# Computational notebook: minibinder mutants against a lipocalin/fatty-acid binding domain protein

The target was a lipocalin/cytosolic fatty-acid binding domain-containing protein from Eleutherozoa; the binder was a 94-residue minibinder.

Target sequence: MAPIDLDGTWKLVKNENLDAFLKAMGLNFAVRKMAAAATPVLEITQKGDVFKVISKGVKTHESNYTVGQEFTDKNPLNEKETSTYSPVWDGDKLRIDNKSNPEAIHVVRELIDGQLVQTQTIGSGDKAVVSKRIFAKK

Starting binder sequence: DEEELSKLDEKELELAEAVASFDGEDEKESKKEAKELAKKLKGKSIDEMYEILKDRAKKKGEKKEQLVKMIDIAKENNATAKEIKQAFYIVKYL

A model of the two together, with the target as the first chain:
């Protein structure tokens, strides 16, 4: 039985530390300003550990995975590369690591006060940069 | 003269390709739209080009506000076609 229920349609309502995160991704000022204007909607279909996640907005992206099983997807830092991702339950949090590059972005999704909080981390140790994107259920 | 004209044609095509990447995920249709947009941009000033790009974005339904905002930011910062393409790639994963 999955520890949390992320099923639903989720609208972005708040960003925390997004510019610093985008800067850590190596994006210049113009790119960061443009990217920060996006306000995606997440459509999540969850059946136990099986997920379909569709990010809709300026661009649409779909990922399909089962928690506990690795999957491949494009690398957010380089469109010419794919990476292997490892989705796992970490208590009541869904954690997705990039197994191809340990210094790449990892994502944690959790429910806090009925909102989906997506925590994005790039880097490791005391040089890690963390951003949160907070979604309200539509 | 030829170098200057060549730069304008290349810039128009690059911007058309950047805008076409907003519109959808069909690679074939995006290339067709880029060619058509490049024809409309030929000979236009930078200001006229951005007006055409914004007018196009205003017709994109639910995503029009985000697209117009991104185009305004691109104009304000003199963004290159490469920077615009990078921004639209990144937003898929944020």
């Amino acid at each position: 039985m999955a520890p949390i229920d992320l099923d639903g349609t989720w609208k972005l309502v708040k960003n925390e530390n997004l510019d610093a995160f985008l800067k850590a991704m190596g994006l210049n000022f113009a790119v960061r300003k443009m990217a920060a204007a996006a306000t995606p909607v997440l459509e999540i279909t969850q059946k136990g550990d099986v997920f379909k996640v569709i990010s809709k907005g300026v661009k649409t992206h779909e990922s399909n995975y089962t928690v506990g099983q690795e999957f491949t997807d494009k690398n957010p830092l380089n469109e010419k590369e794919t990476s292997t991702y490892s989705p796992v339950w970490d208590g009541d949090k869904l954690r997705i690591d990039n197994k191809s590059n340990p210094e790449a972005i990892h994502v944690v999704r959790e429910l806090i006060d009925g909102q989906l909080v997506q925590t994005q981390t790039i880097g490791s140790g005391d040089k890690a940069v963390v951003s949160k994107r907070i979604f309200a259920k539509k | 003269d030829e170098e200057e004209l060549s730069k304008l044609d290349e810039k128009e095509l690059e911007l058309a390709e950047a805008v076409a990447s907003f519109d959808g995920e069909d690679e074939k249709e995006s290339k067709k739209e880029a060619k058509e947009l490049a024809k409309k941009l030929k000979g236009k000033s930078i200001d006229e080009m951005y007006e055409i790009l914004k007018d196009r974005a205003k017709k994109k339904g639910e995503k029009k506000e985000q697209l117009v905002k991104m185009i305004d930011i691109a104009k304000e910062n003199n963004a290159t076609a490469k920077e615009i393409k990078q921004a639209f790639y990144i937003v898929k994963y944020l």

Structures and outcomes alike were computed, not measured: each call on binding came from how a structure prediction model scored the interface.

The site on the target combined a greasy patch (Leu22, Met25, Leu27, Phe29, Val31, Met34) with Val58 and a more polar rim that included Asn28, Lys33, Lys59, Asn75 and Glu79. Most of the binder's contacts came from its last two helices, 5 and 6. On helix 5, Gln66, Met70 and Ile73 faced Thr39, Val58 and Met34. On helix 6, Ile84, Ala87 and Ile90 covered nonpolar target residues, while Glu83 and Tyr89 hydrogen-bonded at the rim. The starting design served as the first reference.

## 1. I90K/K92I/Y93N

Binding-wise, the I90K/K92I/Y93N variant was predicted to be impaired, and the reference stood. All three mutations sat near the end of helix 6. Ile90 had rested on the target's Met25 and Leu27; Lys90 instead hydrogen-bonded to the backbone of the target's Leu77. Ile92 gave up Lys59 and His61 for Phe21, and Asn93 traded His61, Lys74 and Pro76 for Ser55. The whole pose shifted. A likely factor was a charged lysine replacing a nonpolar side chain on a greasy patch, though the three changes were not separated.

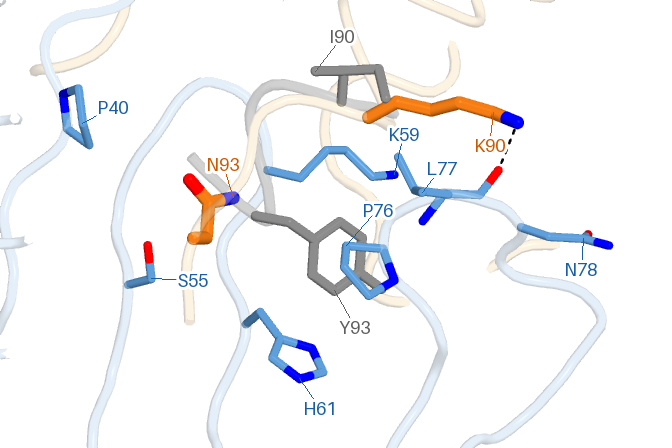
Close-up of Y93N and I90K near the target's Ser55, His61, Pro76 and Leu77, with the old side chain gray, the new one orange and target residues blue. These views use one predicted model apiece and draw its polar contacts as dashes; the text goes by what most predictions agree on, which may be fewer bonds.

## 2. S30I/M49Q

S30I/M49Q was predicted to strengthen binding to the target, and this mutant became the reference. Position 30 lay on helix 3 and position 49 on helix 4. Neither side chain had a steady target contact before or after, so the interface did not explain the gain. An effect within the binder itself was possible but not shown.

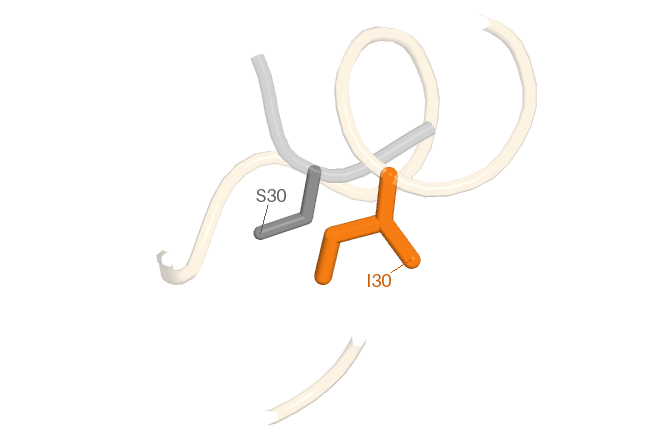
Close-up of S30I, with no target residue close enough to be drawn.

## 3. M70L/A74G

The predicted affinity conferred by M70L/A74G trailed that of the reference, which was kept. On helix 5, Met70 had lain against the target's Met34 and Val58; Leu70 held both and added Ala37. Position 74 touched Met34 only marginally as alanine or glycine. Gln66 lost its contact with Val58. With nonpolar contact preserved at position 70, the contacts gave no clear reason for the loss.

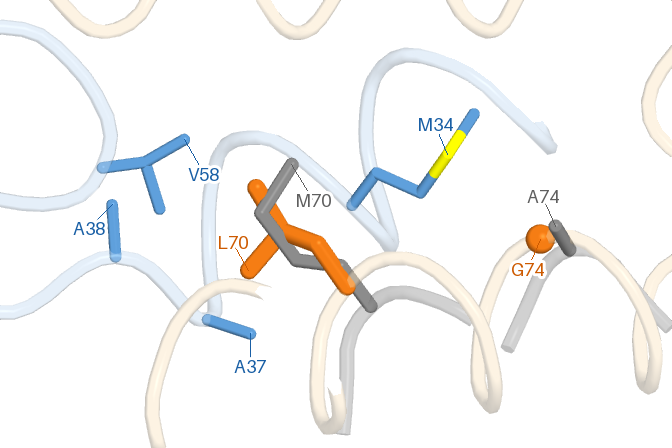
Close-up of M70L and A74G beside the target's Met34, Ala37, Ala38 and Val58.

## 4. E25R/N77D/E83L

E25R/N77D/E83L in the binder, compared with the reference, produced looser predicted binding, so the reference remained. Glu25, in a loop, had formed a salt bridge with the target's Lys59; Arg25 had no steady contact. On helix 5, Asp77 lost Phe29 but kept Ala30 and gained a salt bridge with the target's Lys33. On helix 6, Leu83 still lay against Asn28 and Val31 but lost Glu83's hydrogen bond to Asn28. Putting positive Arg25 where Glu25 had paired with a lysine may have hurt, but the mutations were not tested apart.

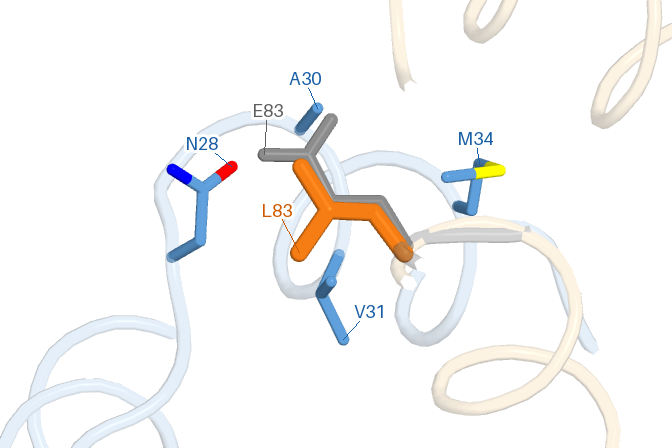
Close-up of E83L with the target's Asn28, Ala30, Val31 and Met34.

## 5. E25F/L67P/Y89F

Computed E25F/L67P/Y89F vs. the reference; outcome predicted negative for binding, with no change of reference. Phe25 lost the salt bridge to the target's Lys59. Pro67, on helix 5, contacted Val58 more firmly than Leu67 had. Phe89, on helix 6, kept Pro76 and Glu79 but lost Asn78 and the hydrogen bond to the backbone of Asn75. Phenylalanine has no hydroxyl, which accounts for the missing bond but not necessarily for the weaker prediction, since three changes were made together.

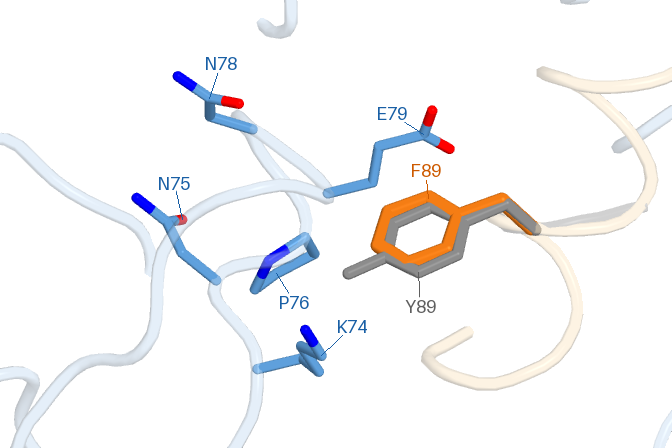
Close-up of Y89F near the target's Asn75, Pro76, Asn78 and Glu79.

## 6. A74M/L94Y

A74M/L94Y was predicted to be unfavorable for binding, and the reference held. Met74 settled against the target's Met34, which Ala74 had only grazed. At the binder's C-terminus, Tyr94 exchanged Leu22 for Phe21, Met25, Pro76 and Ile105; its backbone kept the hydrogen bond to Arg133 but lost the one to Gln118. Elsewhere, Ile84 came off Met34 and Ser21 lost its backbone bond to Lys59. The bulkier side chains may have displaced useful neighbors; neither was isolated.

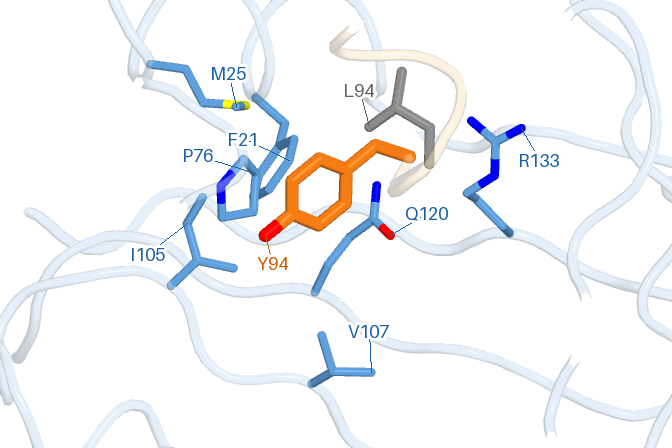
Close-up of L94Y among the target's Phe21, Met25, Pro76, Ile105 and Arg133.

## 7. E12I/F22V/Q66E

Binding-wise, the E12I/F22V/Q66E variant was predicted to be improved, and it became the new reference, carrying S30I/M49Q as well. Position 12, on helix 2, had no steady target contact either way. In the loop after it, Phe22 had only grazed Val58 and Lys59, whereas Val22 rested on Val58. Glu66 reproduced every contact of Gln66: Ala38, Thr39 and Val58, with hydrogen bonds to Thr39 and its backbone. Lys85 also gained a salt bridge with the target's Glu79. The nonpolar match between Val22 and Val58 may have helped, but no single mutation could be credited.

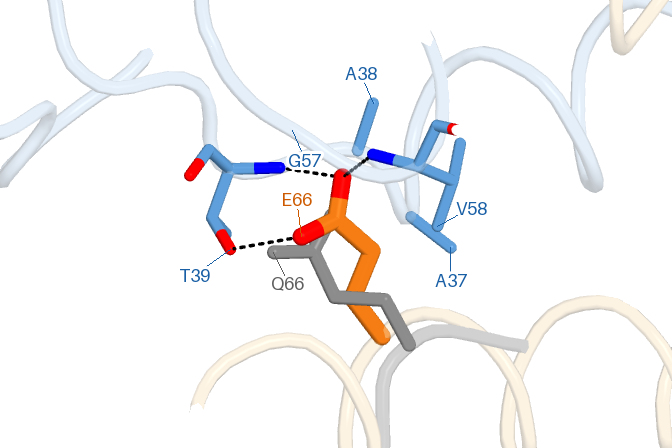
Close-up of Q66E near the target's Ala38, Thr39 and Val58.

## 8. E83L/I84G

E83L/I84G was predicted to weaken binding to the target by a large margin, leaving the reference in place. In the reference, Glu83 hydrogen-bonded to the target's Asn28 and also lay against Val31, while its neighbor Ile84 covered Met34. For the mutant, the model settled on no dependable docked arrangement, so new contacts could not be read. Glycine has no side chain to cover Met34, a plausible contributor, although E83L was changed at the same time.

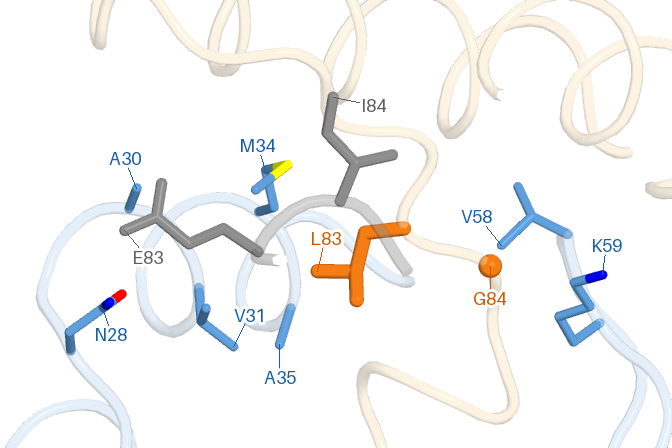
Close-up of E83L and I84G, laid onto the earlier design's pose, near the target's Asn28, Val31 and Met34.

## 9. A18S/M70L/A74G

The predicted affinity conferred by A18S/M70L/A74G trailed that of the reference by a wide margin, so nothing was carried forward. Ser18, on helix 2, made only marginal contact with the target's Lys59. Leu70 again held Met34 and Val58 and added Ala37, and Gly74 still skimmed Met34. Ala87 lost Val31, while Asn77 gained Ala30. These modest changes did not explain so large a drop.

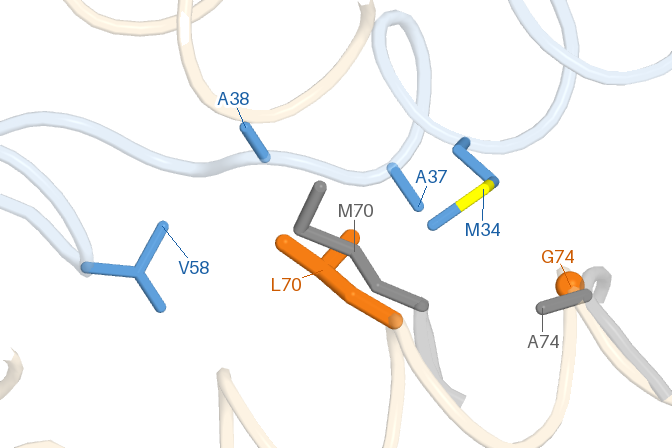
Close-up of M70L and A74G beside the target's Met34, Ala37, Ala38 and Val58.

## 10. M70F/K92D

M70F/K92D in the binder, compared with the reference, produced looser predicted binding, and the reference stayed. Phe70 kept the target's Met34 and Val58 and added Ala38. On helix 6, Asp92 lost His61 but kept Lys59, with new hydrogen bonds to the backbones of Val58 and Lys59 and one from its own backbone to Ser55. Elsewhere, Ser21 lost its bond to Lys59, and Leu67 lost Val58. The local gains did not foretell the result, and the two mutations remained unresolved.

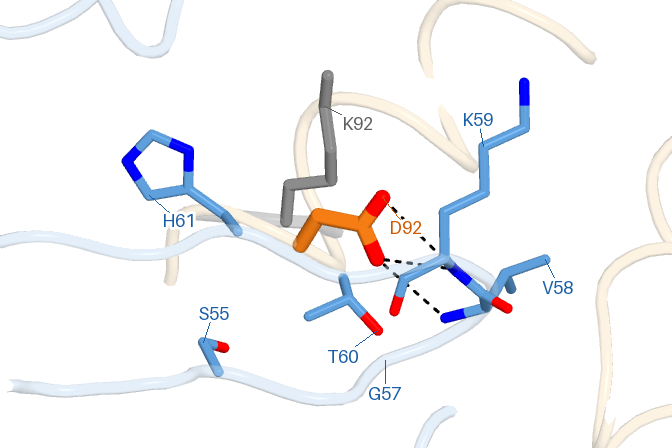
Close-up of K92D near the target's Ser55, Val58, Lys59 and His61.

## 11. K35E/M70L

Computed K35E/M70L vs. the reference; outcome predicted flat for binding, so the reference did not change. Position 35, on helix 3, had no steady target contact as lysine or glutamate. Leu70 kept both of Met70's partners, the target's Met34 and Val58. One nonpolar side chain replaced another here, consistent with the near-equal prediction.

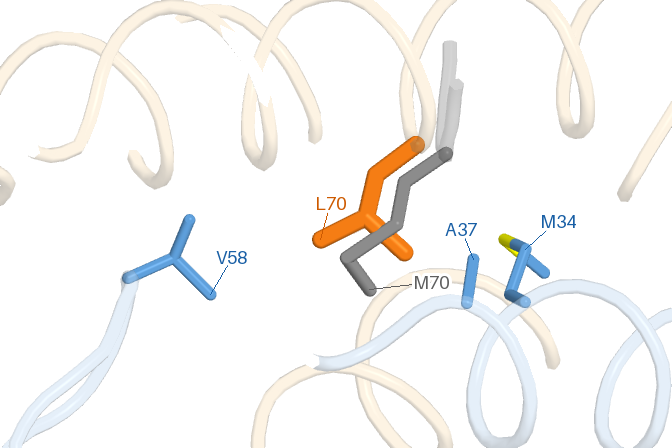
Close-up of M70L near the target's Met34, Ala37 and Val58.

## 12. I73V/Y89N

I73V/Y89N was predicted to be about neutral for binding, and the reference was retained. Val73, on helix 5, kept Ile73's contacts with the target's Lys33 and Met34. Asn89 gave up Pro76, Asn78 and the bond to Asn75's backbone, but kept Glu79 and hydrogen-bonded to Lys59. That polar replacement may have offset part of what the tyrosine had supplied.

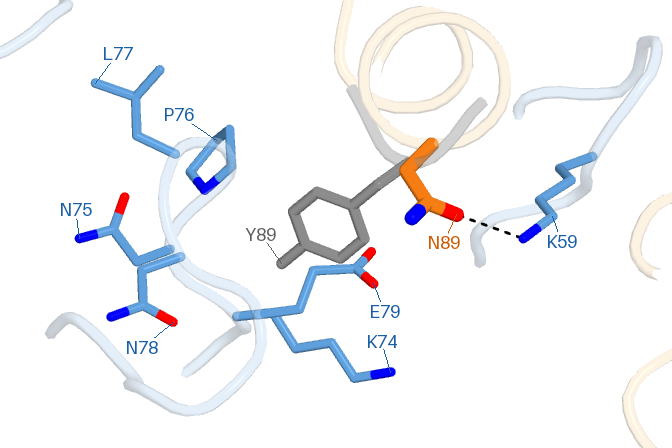
Close-up of Y89N near the target's Lys59, Asn75, Pro76, Asn78 and Glu79.

## 13. A18S/E25D/A74G

Binding-wise, the A18S/E25D/A74G variant was predicted to be essentially unchanged, and the reference stood. Neither position 18 nor position 25 had a steady target contact before or after, and position 74 only skimmed the target's Met34 in both versions. Lys85 lost its salt bridge with Glu79, while Asn77 gained Ala30. With so little contact at the mutated sites, a flat result was unsurprising.

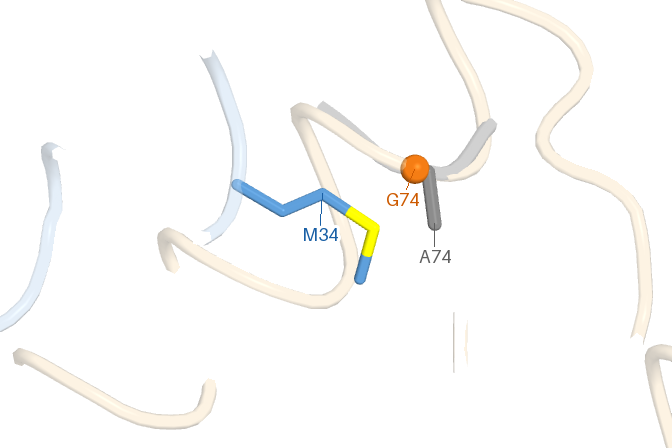
Close-up of A74G beside the target's Met34.

## 14. M70L/I73V

M70L/I73V was predicted to leave binding to the target about unchanged, and the reference was kept. Leu70 held Met34 and Val58, and Val73 held Lys33 and Met34, exactly the target residues touched before. Both mutations exchanged one nonpolar side chain for another, which probably explains the tolerance.

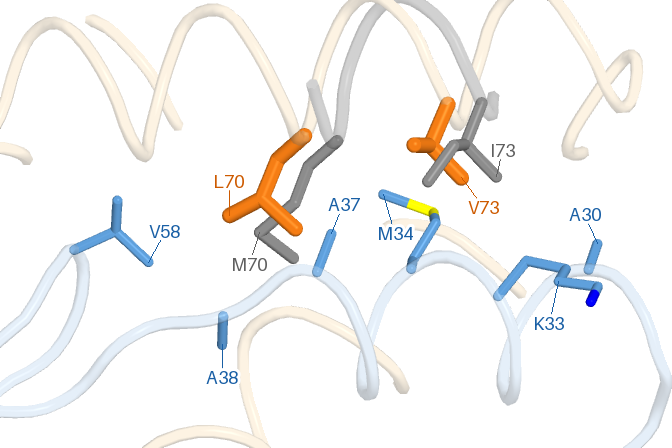
Close-up of M70L and I73V near the target's Lys33, Met34 and Val58.

## 15. A74Y/A87V/F88I

The predicted affinity conferred by A74Y/A87V/F88I trailed that of the reference by a wide margin, and the reference remained. Tyr74 now lay against the target's Met34. Val87 kept Val31 and Met34, but Ile88 retained only Lys59, losing Val58. Met70 came off Met34, and Asn77 came off Phe29. The added bulk at position 74 may have crowded helix 5, though the three changes came together.

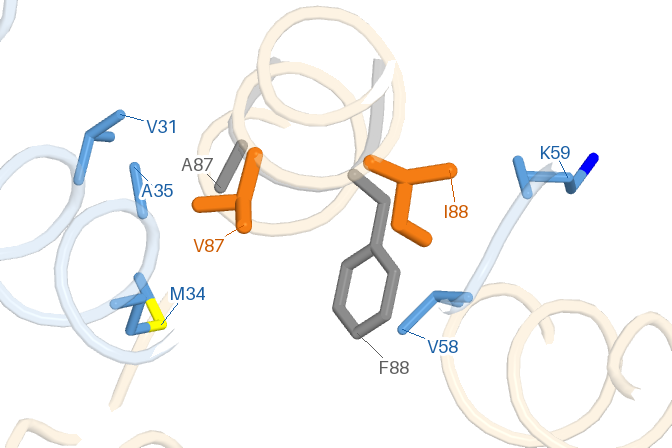
Close-up of A87V and F88I near the target's Val31, Met34, Val58 and Lys59.

## 16. A79P/Q86E/V91M

A79P/Q86E/V91M in the binder, compared with the reference, produced looser predicted binding, so the reference was unchanged. Position 79, in the loop between helices 5 and 6, only skimmed the target's Ala30 and Met34 in both versions. Glu86 stayed against Leu27 and Val31. Met91 kept Ala35 and Ala38 but swapped Lys59 for Val58. Placing a negative charge beside nonpolar Leu27 and Val31 may have cost something, but Q86E was not tested alone.

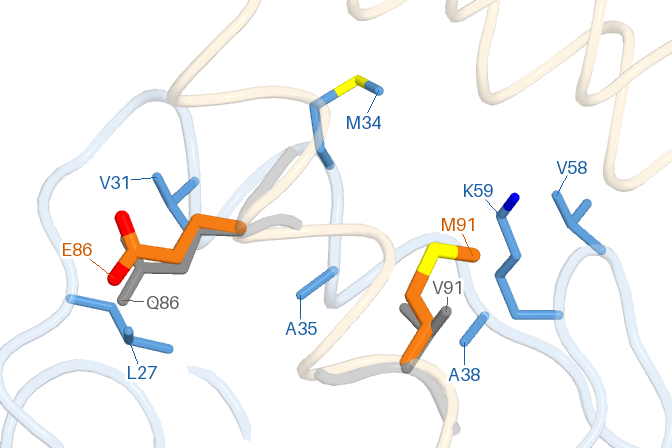
Close-up of V91M and Q86E near the target's Leu27, Val31, Ala35, Ala38 and Val58.

## 17. A81P/Y89K

Computed A81P/Y89K vs. the reference; outcome predicted roughly flat for binding, with the reference retained. Position 81, early in helix 6, had no steady target contact either way. Lys89 kept only Glu79 of Tyr89's partners, losing Pro76, Asn78 and the bond to Asn75's backbone. Elsewhere, Glu25 gained a salt bridge with the target's Lys59 as Lys85 lost its own with Glu79. Lysine's positive charge near Glu79 may have compensated for the lost tyrosine contacts.

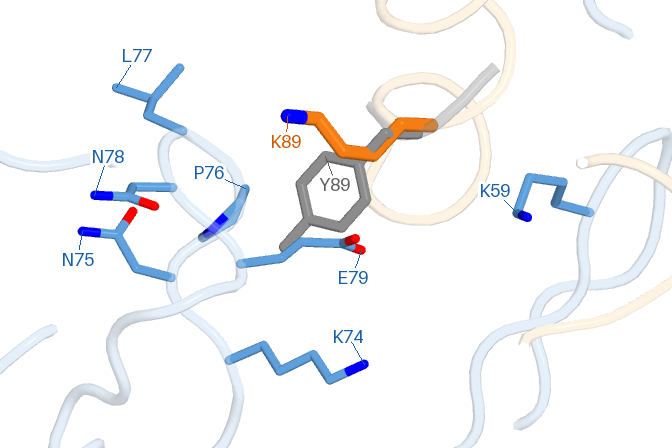
Close-up of Y89K near the target's Asn75, Pro76, Asn78 and Glu79.

## 18. K63G/I73V/K85T

K63G/I73V/K85T was predicted to be about neutral for binding, and the reference stood. On helix 5, Gly63 only grazed the target's Gly57 and Val58, where Lys63 had rested on Gly57. Val73 again kept Lys33 and Met34. Thr85, on helix 6, could not replace Lys85's salt bridge with Glu79, since threonine carries no charge. These lysine contacts therefore appeared to contribute little to the prediction.

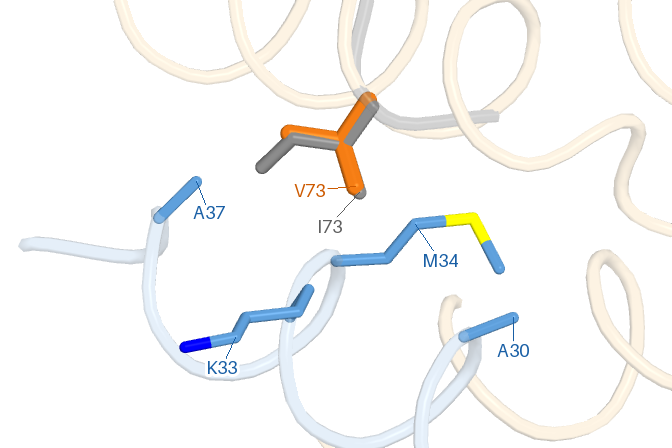
Close-up of I73V near the target's Ala30, Lys33 and Met34.

## Overall best design

The best design was the mutant from section 7, which differed from the start by E12I, F22V, S30I, M49Q and Q66E. It was predicted to bind better than the starting design, with a confidently modelled interface.

Final binder sequence: DEEELSKLDEKILELAEAVASVDGEDEKEIKKEAKELAKKLKGKSIDEQYEILKDRAKKKGEKKEELVKMIDIAKENNATAKEIKQAFYIVKYL

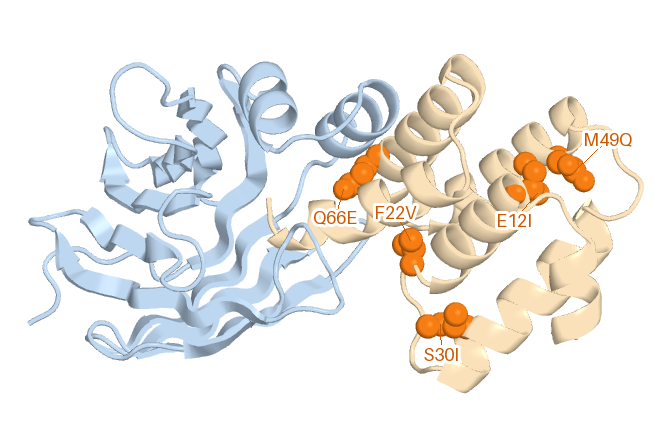
The whole final complex, with the target pale blue, the binder pale orange and the side chains that differ from the start shown as orange spheres.

## What this target wants from a binder

The predictions favored two helices laid across the target's greasy patch, with polar groups at its edge. On helix 5, position 73 wanted a branched nonpolar side chain: isoleucine and valine served equally in three mutants. Position 70 accepted methionine or leucine against Met34 and Val58, but M70L scored poorly both times it came with A74G. A74G was neutral without M70L, so that pairing is best avoided. Larger residues at position 74 appeared only in losing mutants. Position 66 suited a side chain able to hydrogen-bond with Thr39, as both glutamine and glutamate did.

On helix 6, the predictions favored keeping Glu83 for Asn28, Ile84 for Met34 and nonpolar Ile90 for Met25 and Leu27; changes there always accompanied a loss, though never in isolation. The same caution applies to Lys92. Position 89 was more forgiving: asparagine and lysine were both tolerated in flat mutants. The salt bridge from Lys85 to Glu79 also seemed dispensable, as several mutants lost it without a clear penalty.

Two cautions follow. New contacts did not guarantee a better prediction, as K92D and L94Y showed in their combinations. Nor did gains always arise at the interface: S30I/M49Q improved the prediction without touching the target.